The surface this nanobody covered was mostly helical, with a short stretch of strand and loop alongside, and it mixed charged side chains with exposed hydrophobic ones. It belonged to a bacterial polymerase beta nucleotidyltransferase domain-containing protein. Every structure and every verdict on binding here came from computation, not experiment.

Target sequence: MSVTEPLKEISARYNLGAVYAFGSRATEVVSQVYGEATSPQFPESDVDIGVQPLPGHRLTAQERVRFSIELEDLLGVGRVDLVVLPEADPFLALDVIRGELLCCADADAQAEDELYVLRRAGDLAPYARERWQLILSGETR

Starting nanobody, numbered sequentially rather than by an antibody scheme: QLQLVESGGGLVQAGGSMRLSCAASRNFGAYFMGWHRQAPGKQRELVAKIFLDETDYADSVKGRFTISRDNTKNTVYLQMNSLKVEDTAVYYCAAARFSTMEEYWGQGTQVTVSS

Backbone model:
Amino acid sequence: MSVTEPLKEISARYNLGAVYAFGSRATEVVSQVYGEATSPQFPESDVDIGVQPLPGHRLTAQERVRFSIELEDLLGVGRVDLVVLPEADPFLALDVIRGELLCCADADAQAEDELYVLRRAGDLAPYARERWQLILSGETR
Amino acid sequence: QLQLVESGGGLVQAGGSMRLSCAASRNFGAYFMGWHRQAPGKQRELVAKIFLDETDYADSVKGRFTISRDNTKNTVYLQMNSLKVEDTAVYYCAAARFSTMEEYWGQGTQVTVSS
């Protein structure tokens, strides 16, 4: 059974715009969230989670601990290693958004946040527009 | 990983209308989404694409076809009006993940326009 709705509910209580799984267990975690797989084989292993707070919101140290515990309980994992995207260096932030999106509050806002991360990491807005012109075009690269 | 399932195809008279739907298994906000088509004996060609507020169309369908999306249903649509026999093809939904450029394709839906 999917846990997408419980995850969205937790995310909303902590004023999060998006929640990601990244790192080596990302694919496993996203499959679990969508009810596409059985429980993880290694529930005691760490899971890497990234979050994007809603505009104007921050997570206090206490909120980070509480959120991590709620996710550990929901996912049945021993420890959540949490990254807060606005605080991450550009390359760590890139690793997060290249992981798996678990939920988001607003799809367009989430997409815009990813564009910002790409811009900080040196993937400029003009490059993204050039991708738009080429992507799905059928042209040989 | 993202799965795409097209529906809404079938037989239609020339001059008629039809709407194709593409249901995505997950959120596609950070994906370029598009429709392609392949007529018998021809190469697959882009029909329409959408990302956020931006859309683009093949010249052959401008003014007749409209791509749109509904994020709450994880669905992309292709509204096809003033259909011509030349529009007969298998229509494919496609997605490309913005951050990685990975592409995902549906299995296609047949659209047949009869005179």

The starting nanobody served as the working design for round 1, which tried N27->W in CDR1, where the asparagine lay against target L101. Where this change was made, predicted affinity fell steeply. No reliable binding pose emerged, perhaps because the broad, rigid indole could not fit beside the target's strand. The change was dropped.

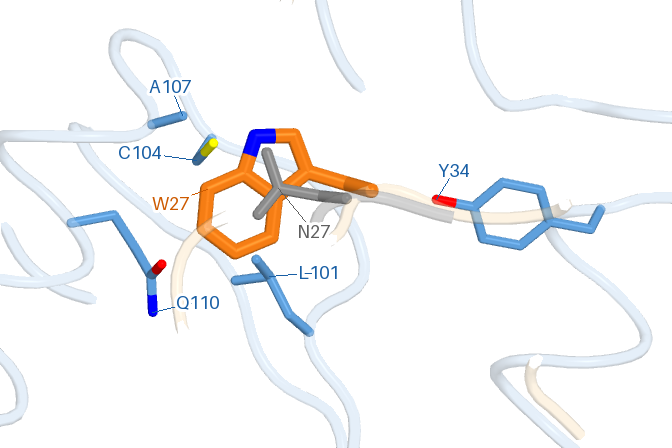
N27->W near target Y34, L101 and C104, with the old side chain gray, the new one orange and target residues blue. These views use one predicted model apiece and draw its polar contacts as dashes; the description keeps to bonds found in a majority of the models.

Round 2 made K49->V + I50->Y + L52->H in CDR2. The lysine had rested on target W132 and hydrogen-bonded to its backbone, the isoleucine had grazed that tryptophan, and the leucine had touched target D108. This variant was predicted to bind far worse and was discarded. It could not be placed with confidence, and the blame could not be divided among the changes.

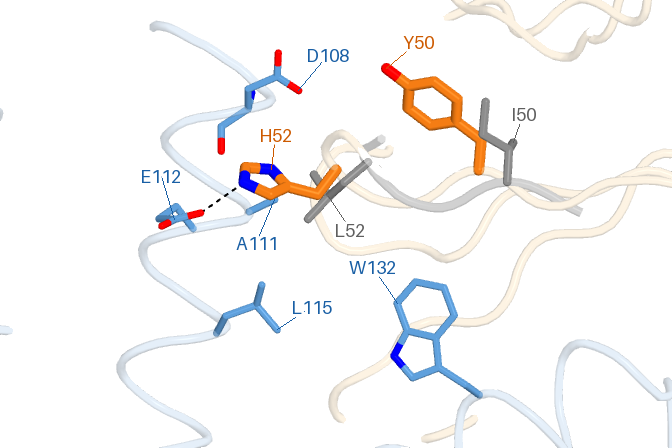
L52->H and I50->Y with target D108, E112, L115 and W132.

Round 3 took R97->F + T100->S in CDR3. The arginine had hydrogen-bonded to the backbone of target I97 and G99, while the threonine leaned on target R98. Due to this pair, the modelled interaction was severely undermined, and neither change was kept. The pose became uncertain. Phenylalanine cannot replace arginine's hydrogen bonds, a plausible cause that was never tested alone.

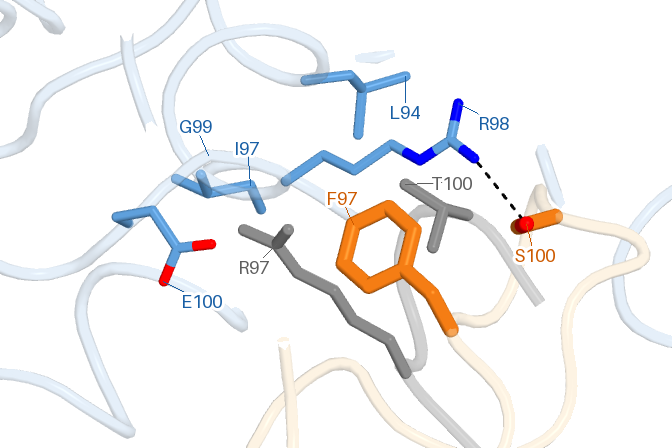
R97->F + T100->S beside target I97, R98 and G99.

Round 4 tried N27->M, again replacing the asparagine beside target L101. With methionine there, predicted affinity was preserved, and the working design stayed as it was. The new side chain touched target L101, C103 and C104, while binder L46 took over from binder A94 against target L136. A flexible chain apparently fitted where tryptophan had not, though its extra reach brought no clear benefit.

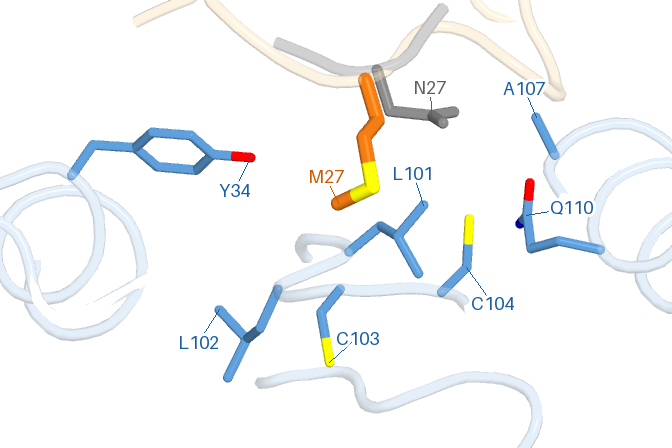
N27->M beside target L101, C103 and C104.

Round 5 combined N27->I + G29->M + K49->M. The asparagine had contacted target L101, the glycine had brushed target A107 and A111, and the lysine had held target W132. The variant was computed to bind far worse and was set aside. No dependable pose remained. Crowding at the former glycine or loss of the lysine's hydrogen bond might have contributed.

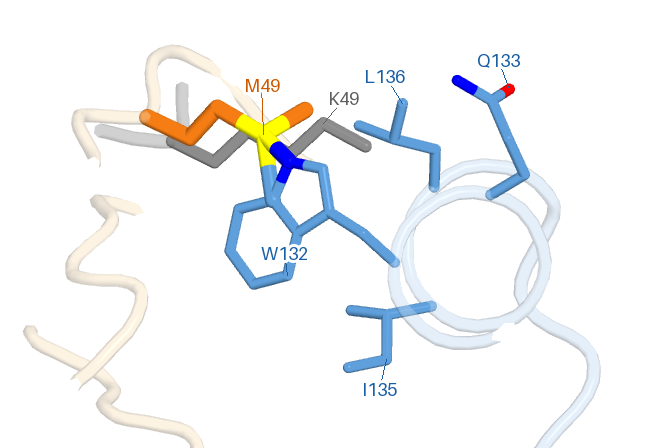
K49->M near target W132, Q133 and L136.

Round 6 paired F51->L + S99->A. The CDR2 phenylalanine had lain on target W132, and the CDR3 serine's backbone had hydrogen-bonded to target R98. Due to these changes, the predicted interaction was undermined, so both were dropped. Both contacts survived, and the alanine nestled against target I97 and R98, but binder F98 lost touch with target A128. These small differences did not clearly explain the decline.

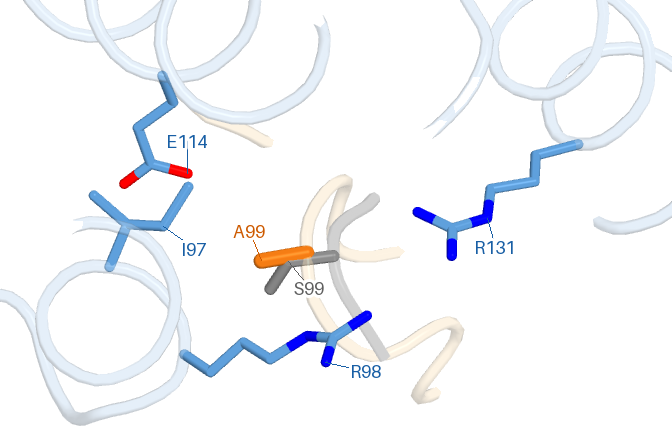
S99->A with target I97, R98, E114 and R131.

Round 7 tested D56->S + A96->L. The aspartate in CDR2 had scarcely reached target W132, and the alanine in CDR3 had sat against target I135 and L136. With both changes made, predicted affinity climbed, and this became the working design. The serine met target L136, and the leucine met target R131 and I135. Binder L46 and K49 also gained target L136, and binder F51 reached target L115, although binder F32 and A94 lost some packing and binder F98 lost its backbone hydrogen bond. The nanobody may have settled more favorably on the hydrophobic helical surface, but neither change could be credited alone.

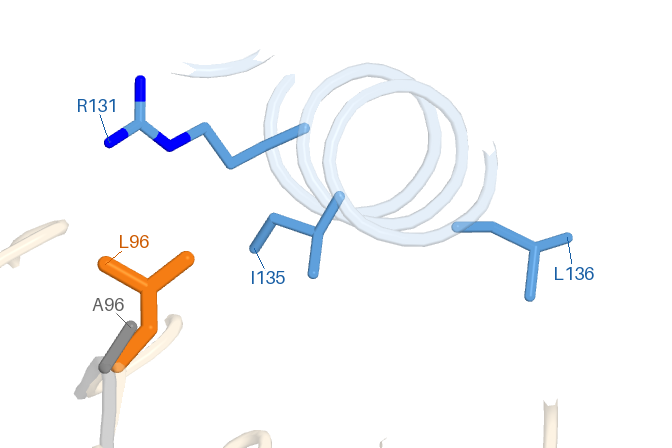
A96->L beside target R131, I135 and L136.

Round 8 made F28->V + L96->G + F98->L. Binder F28, in CDR1, had no lasting target contact. In CDR3, the leucine had touched target R131 and I135, and the phenylalanine target E114, L115 and L118. The variant was predicted to bind better, and all three changes entered the working design. The valine still made no steady contact, the glycine only skimmed target W132, and the new leucine retained target L115 and L118. Binder H36 gained packing with target S137, and binder S99 with target R98. Less bulk may have helped CDR3 settle, and leucine at binder position 96 was evidently dispensable here.

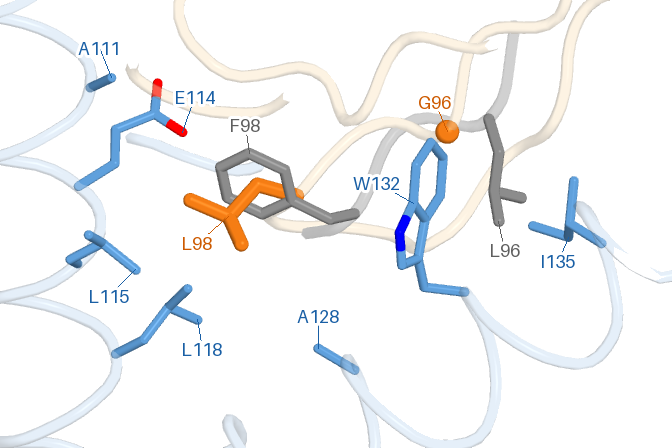
F98->L and L96->G with target L115, L118, W132 and I135.

Round 9 brought R26->N + G96->D + S99->A. The CDR1 arginine had lain across target V30 and Y34 and formed a salt bridge with target E36. The glycine had hardly met the target, while the serine had packed and hydrogen-bonded with target I97 and R98. Due to this set, the modelled interaction was weakened, and it was not kept. The pose shifted, with the asparagine hydrogen-bonding to target Y34 and the backbone of target L101, and the aspartate pairing with target R131. Those gains seemingly failed to repay the loss of the arginine's salt bridge, the serine's bond to target I97, and binder H36's hold on target L136 and S137.

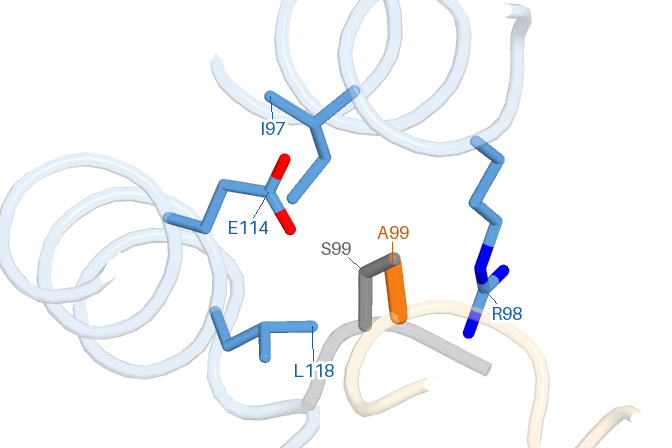
S99->A with target I97, R98, E114 and L118.

Round 10 tried L52->K, replacing the CDR2 leucine that rested on target D108. Where lysine was introduced, predicted affinity slipped, so leucine stayed. Yet the lysine touched target D108, A111 and E112 and formed a salt bridge with that glutamate. Stripping water from charged groups can cost more than pairing them returns, which may have happened here.

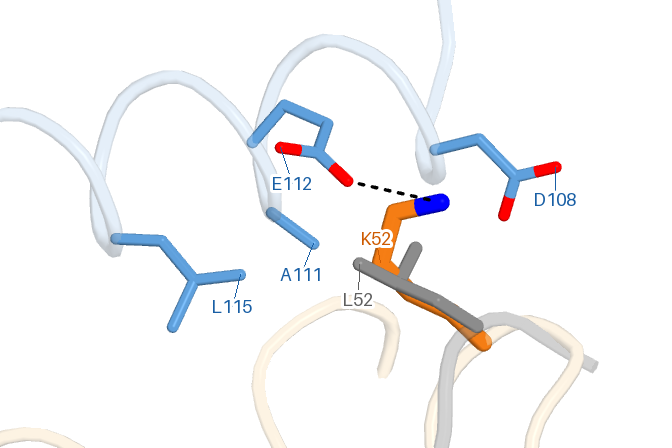
L52->K beside target D108, A111 and E112.

Round 11 made M33->V at a CDR1 position with no persistent target contact. The variant was expected to bind worse and was dropped. Valine made no steady contact either, so the interface offered no explanation. The methionine may have supported the loop from within the nanobody.

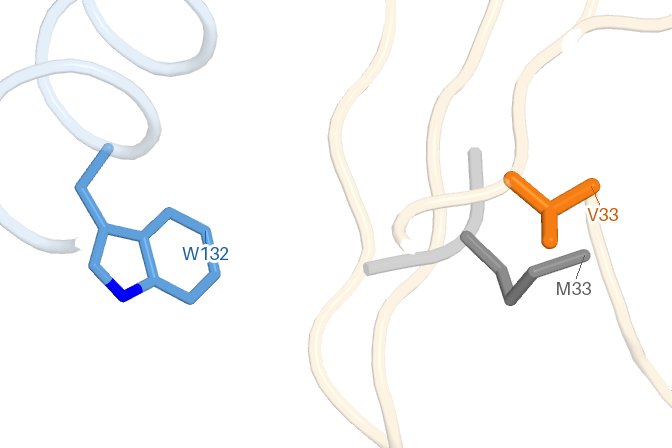
M33->V shown with target W132.

Round 12 combined R26->Q + L52->I + G96->S. The arginine had engaged target V30, Y34 and E36, the leucine had touched target D108, and the glycine had grazed target W132. Due to these changes, the computed interaction was badly undermined, and none was retained. No trustworthy pose was found. Glutamine lacks the charge for the salt bridge, although either other change could also have mattered.

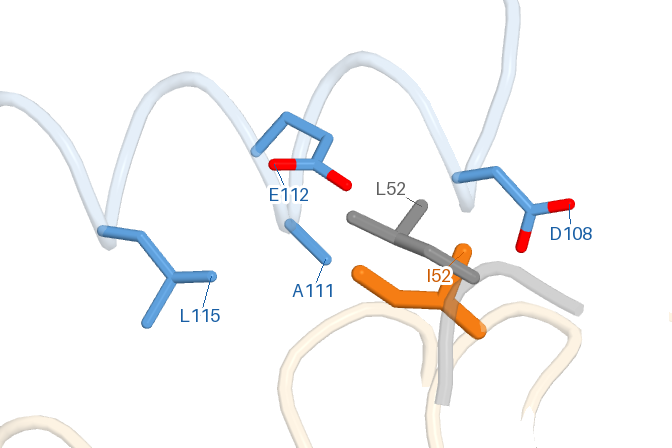
L52->I near target D108, A111, E112 and L115.

Round 13 tested L98->I in CDR3, where the leucine lay against target L115 and L118. With isoleucine in place, predicted affinity rose, and the change joined the working design. It touched the same leucines, while binder H36 lost its hydrogen bond to target L136 and its contact with target S137. The contacts did not explain the gain, but branching nearer the backbone may have suited this patch or steadied the loop.

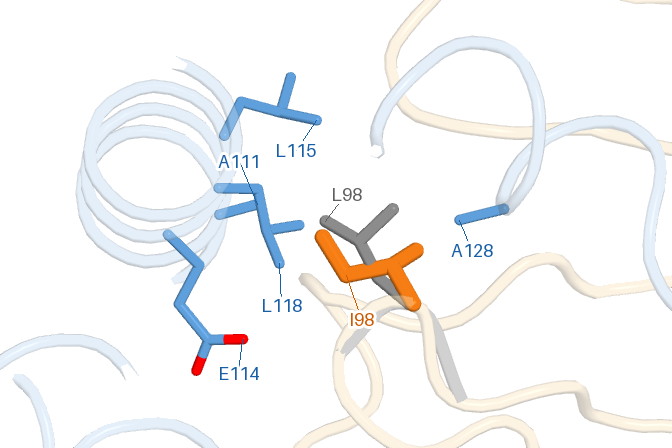
L98->I beside target E114, L115 and L118.

Round 14 paired A30->Y + S99->D. The CDR1 alanine had sat against target A111, and the serine had hydrogen-bonded with target I97 and R98. The variant was predicted to bind far worse and was discarded. Its placement was unresolved. Tyrosine may have crowded the helix, or aspartate may have brought an unwelcome negative charge near target E114.

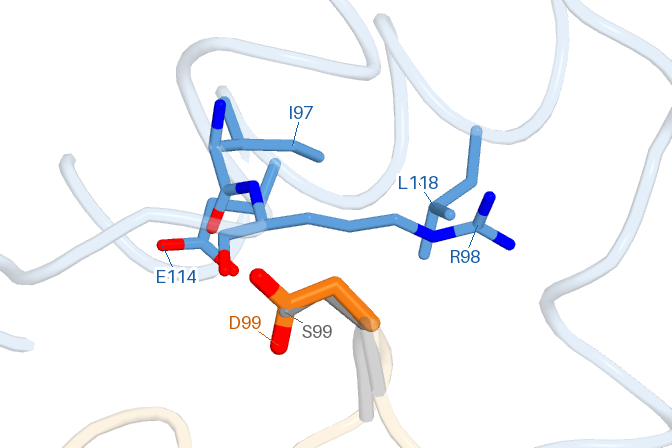
S99->D, laid onto the earlier design's pose, with target I97, R98 and E114.

Round 15 tried I98->Y, replacing the isoleucine that touched target L115 and L118. Where this change was made, predicted affinity dropped sharply, and isoleucine stayed. No convincing pose formed. Phenylalanine had been accommodated in earlier designs, so the trouble may have been tyrosine's added hydroxyl, or a ring's fit within the altered loop.

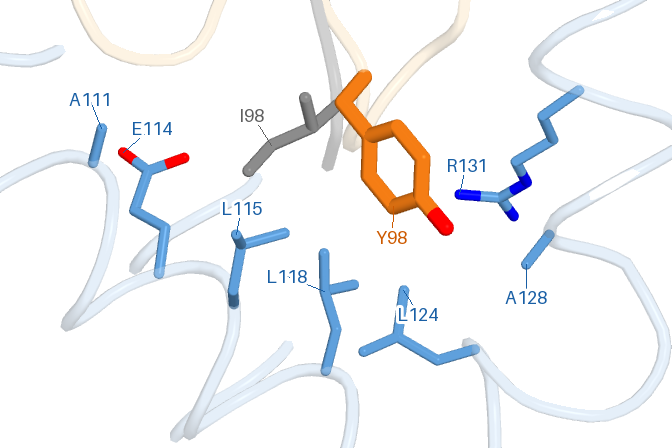
I98->Y among target L115, L118, L124 and A128.

The best design overall came from round 13. It carried F28->V + D56->S + A96->G + F98->I relative to the start and was predicted to bind far better, with a confidently modelled interface.

Final sequence: QLQLVESGGGLVQAGGSMRLSCAASRNVGAYFMGWHRQAPGKQRELVAKIFLDETSYADSVKGRFTISRDNTKNTVYLQMNSLKVEDTAVYYCAAGRISTMEEYWGQGTQVTVSS

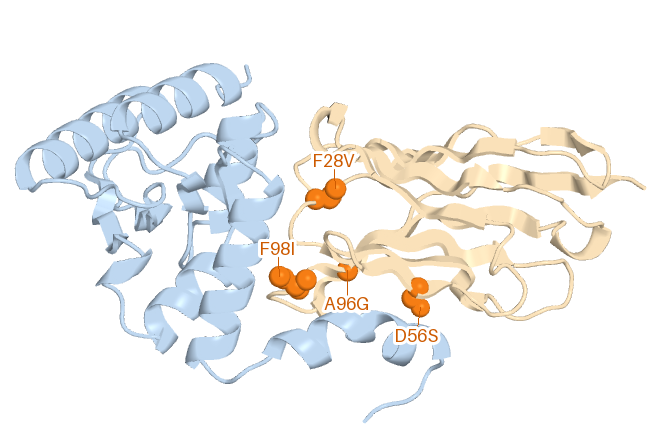
The whole final complex, with the target pale blue, the binder pale orange and side chains that differ from the start as orange spheres.

Against this target, the predictions favored a branched aliphatic side chain at binder position 98, with isoleucine the best tried, resting on target L115 and L118. Around it, binder R97 and S99 supplied hydrogen bonds to target residues 97 to 99, and binder T100 leaned on target R98. Hydrophobic binder residues covered the helices: F51 met target A111 and L115, L52 met target D108 and E112, F32 met target W132, and M101 met target R131. Binder R26 and R69 offered positive charges to target E36 and D108 respectively, and binder N71 hydrogen-bonded to that aspartate. Binder positions 32, 69, 71 and 101 were never varied.

The predictions also favored keeping binder M33 and, on the weaker evidence of combined changes, K49 and small residues at binder positions 29, 30 and 96. They disfavored tryptophan at binder position 27, lysine at 52, tyrosine at 98, and every combination that removed binder R26, R97 or S99, even when new contacts formed.